Client: The target is a plasmid stabilization system protein from Planctomycetia.

Target sequence: MPRSPRFHPLFTVDVLQSADWYESKAVGLGVGFTHEVETGIEALLSDPERRSNFHYGFRYWPIQRFPHLILYDVTPSEVLLFGVMHPSQEPSQWIARLG

Starting nanobody, numbered sequentially: QWQLVESGGGLVQAGGSLRLSCTASGFTNPIYVMAWYRQTAGNEREWVAFIYRSGLAFYAKSVKGRFTISRDNAKNTVYLQMNSLKPEDTAVYYCATPNKDPDTGRYEEYWGQGTPVTVSS

Consultant: The complexes are modelled, and every binding outcome is a prediction drawn from them, with nothing measured.

Client: The binder's Phe58, in CDR2, rests against target Pro5, Phe7, Ile41 and Leu45. Does Phe58Tyr make the binder stick better?

Consultant: Yes, predicted binding improves greatly. Tyrosine keeps those contacts and adds packing and a hydrogen bond with target Glu42. Its ring probably suits the hydrophobic patch while its hydroxyl serves the acidic edge. This candidate becomes the current lead.

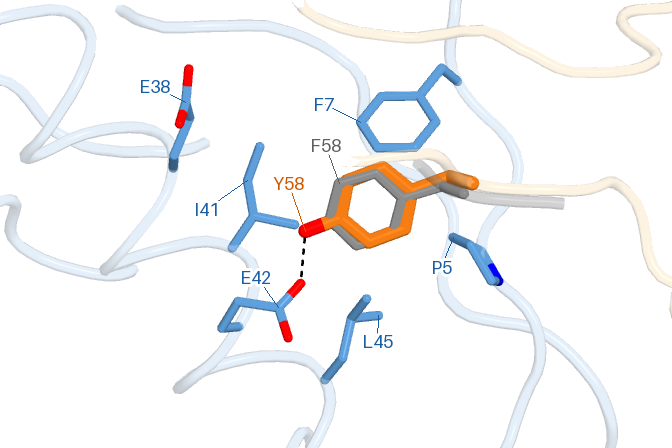
Phe58Tyr beside target Phe7, Ile41 and Glu42, with the old side chain gray, the new one orange and target residues blue. Throughout, dashed lines are the polar contacts of just the one model drawn; some don't hold up in repeat predictions, and the text doesn't count them.

Client: Asn29, in CDR1, only grazes target Asp20. Should Asn29Tyr bind worse than the current lead?

Consultant: Yes, it is predicted to be worse. The tyrosine finds no lasting partner, and binder Tyr32 loses its hydrogen bond to target Glu38. The added bulk may unsettle CDR1.

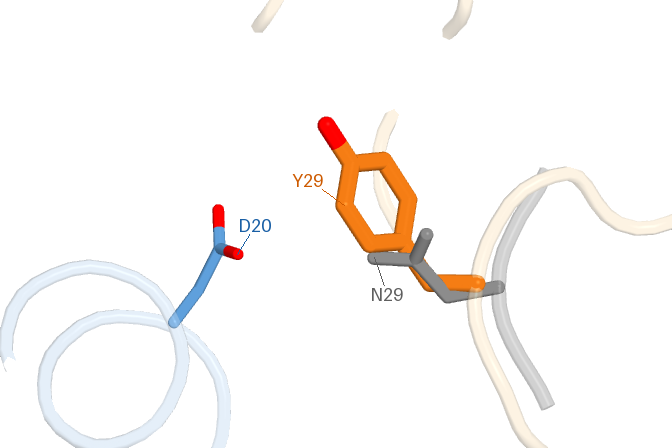
Asn29Tyr near target Asp20.

Client: Leu56, in CDR2, lies against target Glu38. Is Leu56Tyr expected to keep, gain or lose binding?

Consultant: It is expected to lose a great deal. The ring still meets target Glu38, and binder Ser54 gains a hydrogen bond to that residue, so the contacts do not explain the drop.

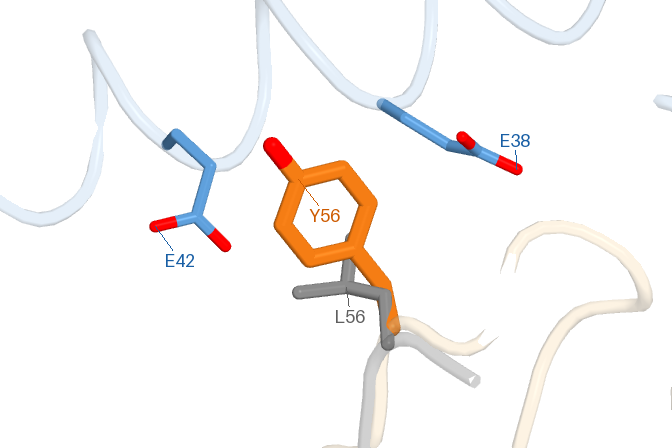
Leu56Tyr with target Glu38 and Glu42.

Client: Pro98, in CDR3, sits against Thr12, Val13 and Leu16 on a target helix. Is binding gained or reduced with Pro98Asp?

Consultant: Sharply reduced, in the prediction. No reliable bound arrangement emerges, so new contacts cannot be assigned. Burying a carboxylate against this largely nonpolar surface is probably costly.

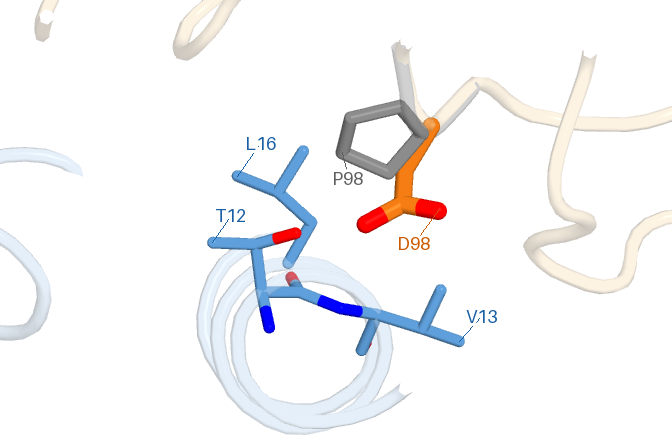
Pro98Asp laid onto the current lead's pose, beside target Thr12, Val13 and Leu16.

Client: Glu109, also in CDR3, brushes target Pro9, Thr12 and Val13. Does Glu109Asp improve binding?

Consultant: No, predicted binding is far worse, and the binder's placement is uncertain. The shorter side chain holds its charge nearer the backbone, perhaps with less access to water.

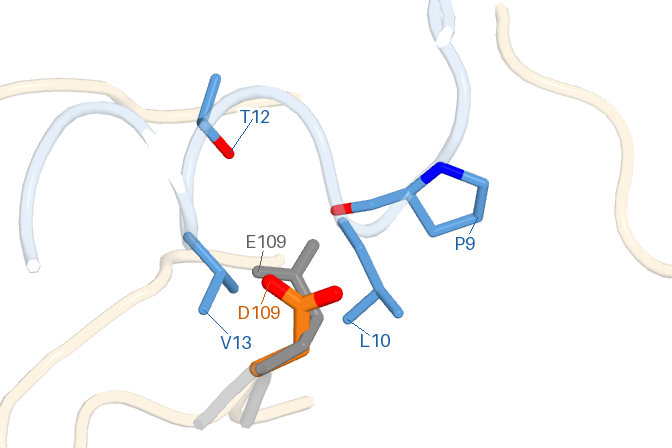
Glu109Asp with target Pro9, Leu10, Thr12 and Val13.

Client: Should Glu109Leu, replacing that same loosely engaged glutamate, bind worse than the current lead?

Consultant: No, it is predicted to bind better. Leucine settles against target Pro9 and Val13, which plausibly prefer a hydrocarbon neighbour to either acid. Binder Ser54 gains a hydrogen bond to target Glu38, though several polar links disappear, including the salt bridge from binder Lys100 to target Asp20. The current lead now carries Phe58Tyr + Glu109Leu.

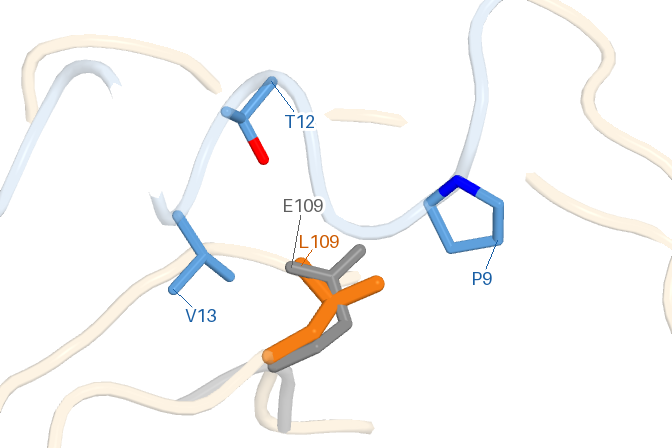
Glu109Leu beside target Pro9, Thr12 and Val13.

Client: Tyr32, in CDR1, contacts target Leu16 and Thr34. Would Tyr32Val keep, gain or lose binding?

Consultant: It is expected to keep it. Valine reaches only target Leu16, but binder Tyr52 takes up the contact with target Thr34 and binder Lys100 recovers its salt bridge, which may compensate. The mutation is not carried forward.

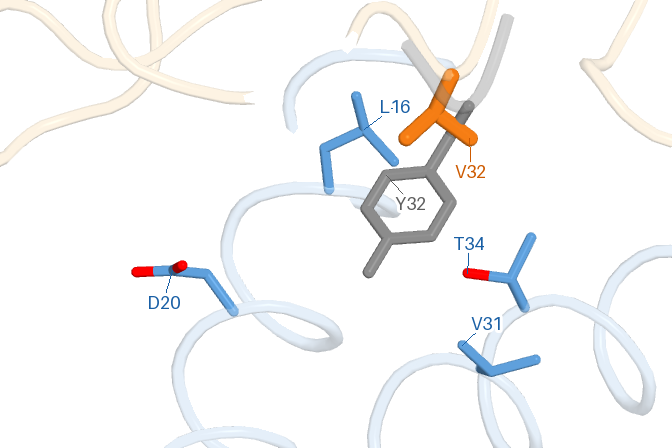
Tyr32Val among target Leu16, Asp20, Val31 and Thr34.

Client: Is binding gained or reduced with Pro98Glu, where the proline meets target Thr12, Val13 and Leu16?

Consultant: Predicted binding is greatly reduced, with no dependable model of the complex. A longer acid fares much like aspartate, suggesting that extra reach cannot make negative charge acceptable here.

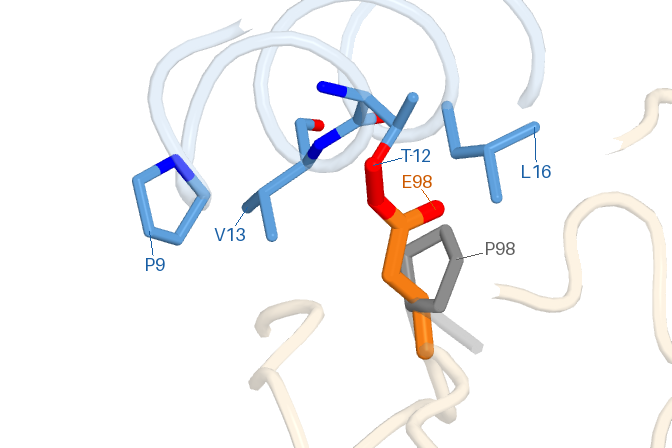
Pro98Glu with target Pro9, Thr12, Val13 and Leu16.

Client: Does Pro98Val, facing those same target residues, make the binder hold more tightly?

Consultant: No, computed binding is worse, though less so than with the acids. Valine keeps the proline's partners, but binder Tyr37 loses contact with target Pro9. Nonpolar character seems insufficient, and proline's ring may also hold CDR3 in a useful shape.

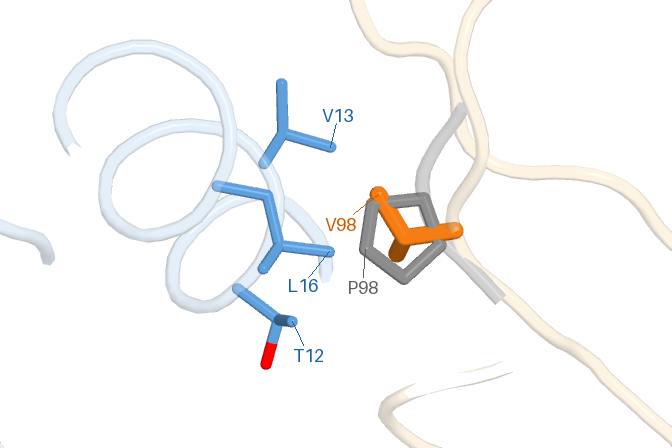
Pro98Val against target Thr12, Val13 and Leu16.

Client: The binder's Tyr58 touches target Pro5, Phe7, Ile41 and Leu45, and hydrogen-bonds to Glu42. Should Tyr58Asn bind worse than the current lead?

Consultant: Yes, far worse by prediction, and the binder cannot be placed with confidence. Asparagine can form hydrogen bonds, but it is probably too short and polar to replace a ring across this patch.

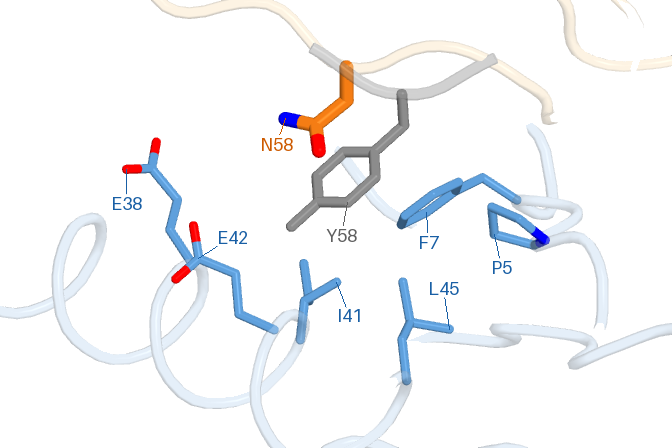
Tyr58Asn with target Pro5, Phe7, Ile41, Glu42 and Leu45.

Client: Tyr107, in CDR3, lies along target Leu16, Gln17 and Asp20, and hydrogen-bonds to that aspartate. Is Tyr107Phe likely to keep, gain or lose binding?

Consultant: It is predicted to lose binding. Phenylalanine preserves the packing but cannot make the bond to target Asp20. Other polar links return, including a backbone hydrogen bond with target Gln17, yet they apparently do not make up for the hydroxyl.

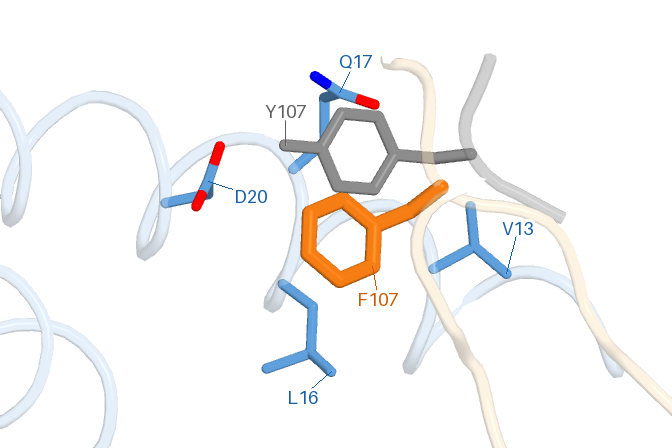
Tyr107Phe alongside target Leu16, Gln17 and Asp20.

Client: Is binding gained or reduced with Tyr58His, replacing the tyrosine that spans the target's hydrophobic patch and Glu42?

Consultant: Reduced, according to the prediction. Histidine retains only target Phe7 and Ile41, with no bond to Glu42. The smaller, more polar ring seems to do just part of tyrosine's job.

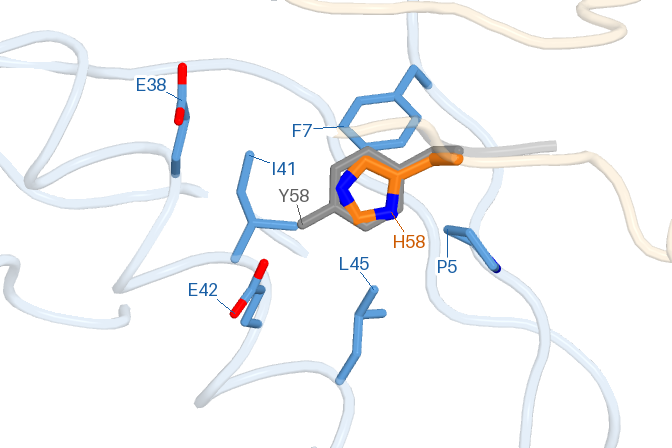
Tyr58His beside target Phe7, Ile41 and Glu42.

Client: Does Pro98Thr, at the proline facing target Thr12, Val13 and Leu16, strengthen binding?

Consultant: No, it weakens predicted binding. Threonine keeps those contacts and even adds a hydrogen bond to target Thr12. As with valine, losing proline's backbone constraint may cost more than the new side chain supplies.

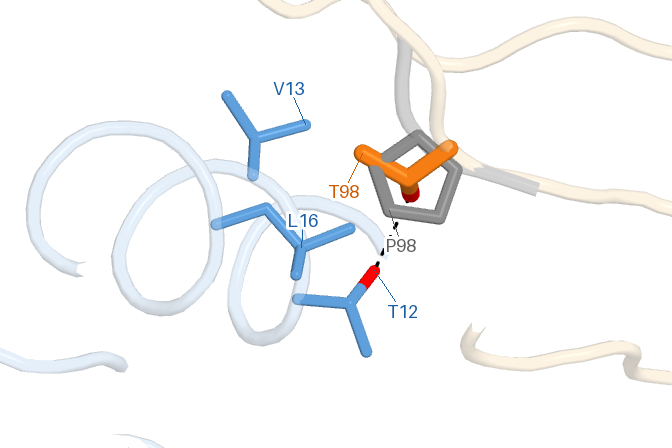
Pro98Thr with target Thr12, Val13 and Leu16.

Client: Val33, in CDR1, also touches target Thr12. Should Val33Thr bind worse than the current lead?

Consultant: Yes, it is expected to be worse. Threonine has nearly the same shape and still meets target Thr12, but forms no hydrogen bond to it. Its hydroxyl may give up water without gaining a partner.

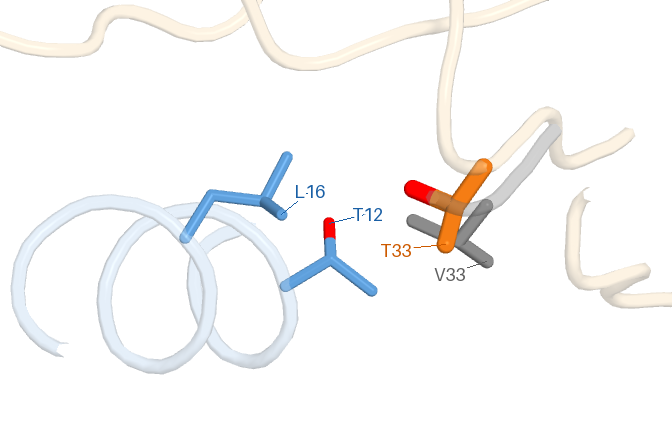
Val33Thr near target Thr12 and Leu16.

Client: Would Tyr58Val keep, gain or lose binding, at the tyrosine contacting target Pro5, Phe7, Ile41, Glu42 and Leu45?

Consultant: A large loss is predicted. Valine reaches only target Phe7, the binder shifts position, and its Tyr107 loses the hydrogen bond to target Asp20. The large ring at binder position 58 therefore appears to help seat the whole interface.

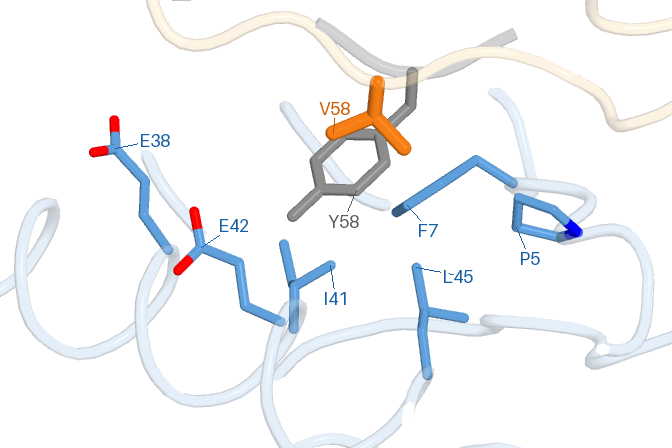
Tyr58Val among target Pro5, Phe7, Ile41, Glu42 and Leu45.

Client: Tyr52, in CDR2, leans on target Glu38. Is binding gained or reduced with Tyr52Phe?

Consultant: Gained, in the prediction. Phenylalanine keeps that contact and adds target Ile41, so removing the hydroxyl may let the ring fit closer to nonpolar surface. CDR1 also engages further: binder Asn29 hydrogen-bonds to target Asp20, and binder Tyr32 reaches target Ala19 and Gly30. The current lead becomes Tyr52Phe + Phe58Tyr + Glu109Leu.

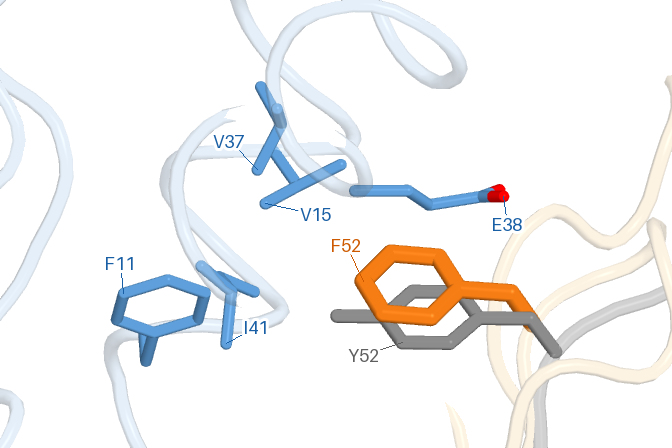
Tyr52Phe with target Phe11, Val15, Val37, Glu38 and Ile41.

Client: Asn99, in CDR3, makes only glancing contact with target Leu16. Does Asn99Tyr make the binder stick better?

Consultant: No, predicted binding stays roughly where it is. Tyrosine hardly engages target Leu16 either, suggesting that this position offers little to grip. The current lead stands.

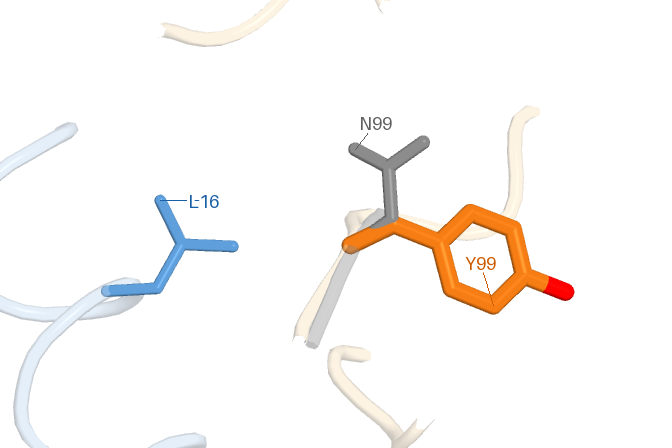
Asn99Tyr near target Leu16.

Client: Ser54, in CDR2, hydrogen-bonds to target Glu38. Should Ser54Tyr bind worse than the current lead?

Consultant: Yes, it is predicted to be much worse. Tyrosine touches target Val31 but gives up the bond to Glu38, and binder Asn29 loses its bond to target Asp20. Serine's short reach probably puts a hydroxyl where tyrosine overshoots.

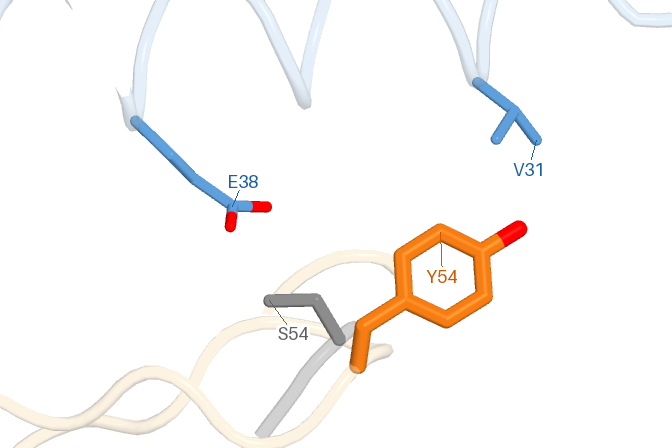
Ser54Tyr with target Val31 and Glu38.

Client: Phe50, in CDR2, rests on target Phe7 and Thr12. Is Phe50Asp expected to keep, gain or lose binding?

Consultant: It is expected to keep it. Aspartate retains only target Phe7, while binder Trp47 and Tyr58 gain packing against target Pro5 and Glu42, respectively. These contacts do not readily explain why so drastic a change is tolerated. The mutation is not adopted.

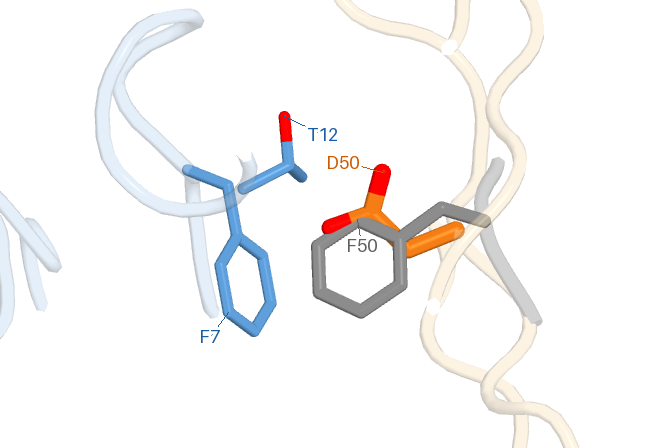
Phe50Asp beside target Phe7 and Thr12.

Client: Which candidate ranks highest overall?

Consultant: Tyr52Phe + Phe58Tyr + Glu109Leu. It is predicted to bind far better than the starting nanobody, and its interface is modelled with confidence.

Its sequence is: QWQLVESGGGLVQAGGSLRLSCTASGFTNPIYVMAWYRQTAGNEREWVAFIFRSGLAYYAKSVKGRFTISRDNAKNTVYLQMNSLKPEDTAVYYCATPNKDPDTGRYELYWGQGTPVTVSS

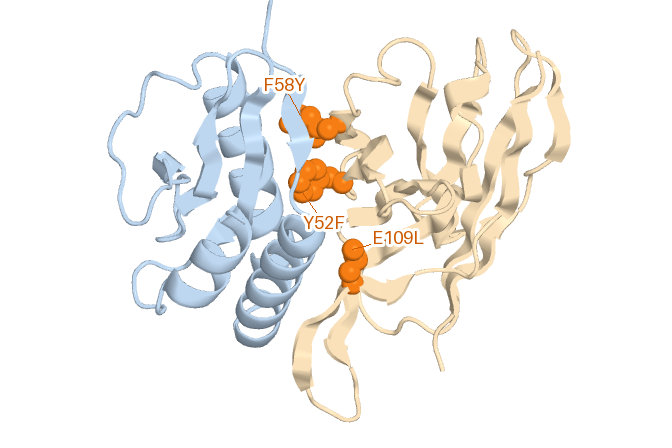
The whole final complex, with the target pale blue, the binder pale orange and the side chains of Tyr52Phe + Phe58Tyr + Glu109Leu as orange spheres.

Client: What does this target want from a binder?

Consultant: The predictions favor nonpolar side chains on its hydrophobic patches and well-placed hydroxyls at the neighbouring acids. In CDR2, that means tyrosine at 58, covering target Phe7, Ile41 and Leu45 while bonding to Glu42. Alongside it, they favor phenylalanine at binder position 52 against target Ile41, and a small serine at 54 for target Glu38.

In CDR3, they favor proline at 98 against the target helix, leucine at 109 by target Pro9, and tyrosine at 107 for target Asp20. In CDR1, nonpolar valine is preferred to threonine at 33. Binder positions 32, 50 and 99 each tolerate the one replacement tried.

The predictions argue against acids at binder positions 98 and 109, smaller side chains at 58, and tyrosine at 29, 54 or 56. They also favor judging each aromatic hydroxyl by its partner: it helps at 58 and 107, where it bonds to a target carboxylate, and is better removed at 52, where it makes no such bond.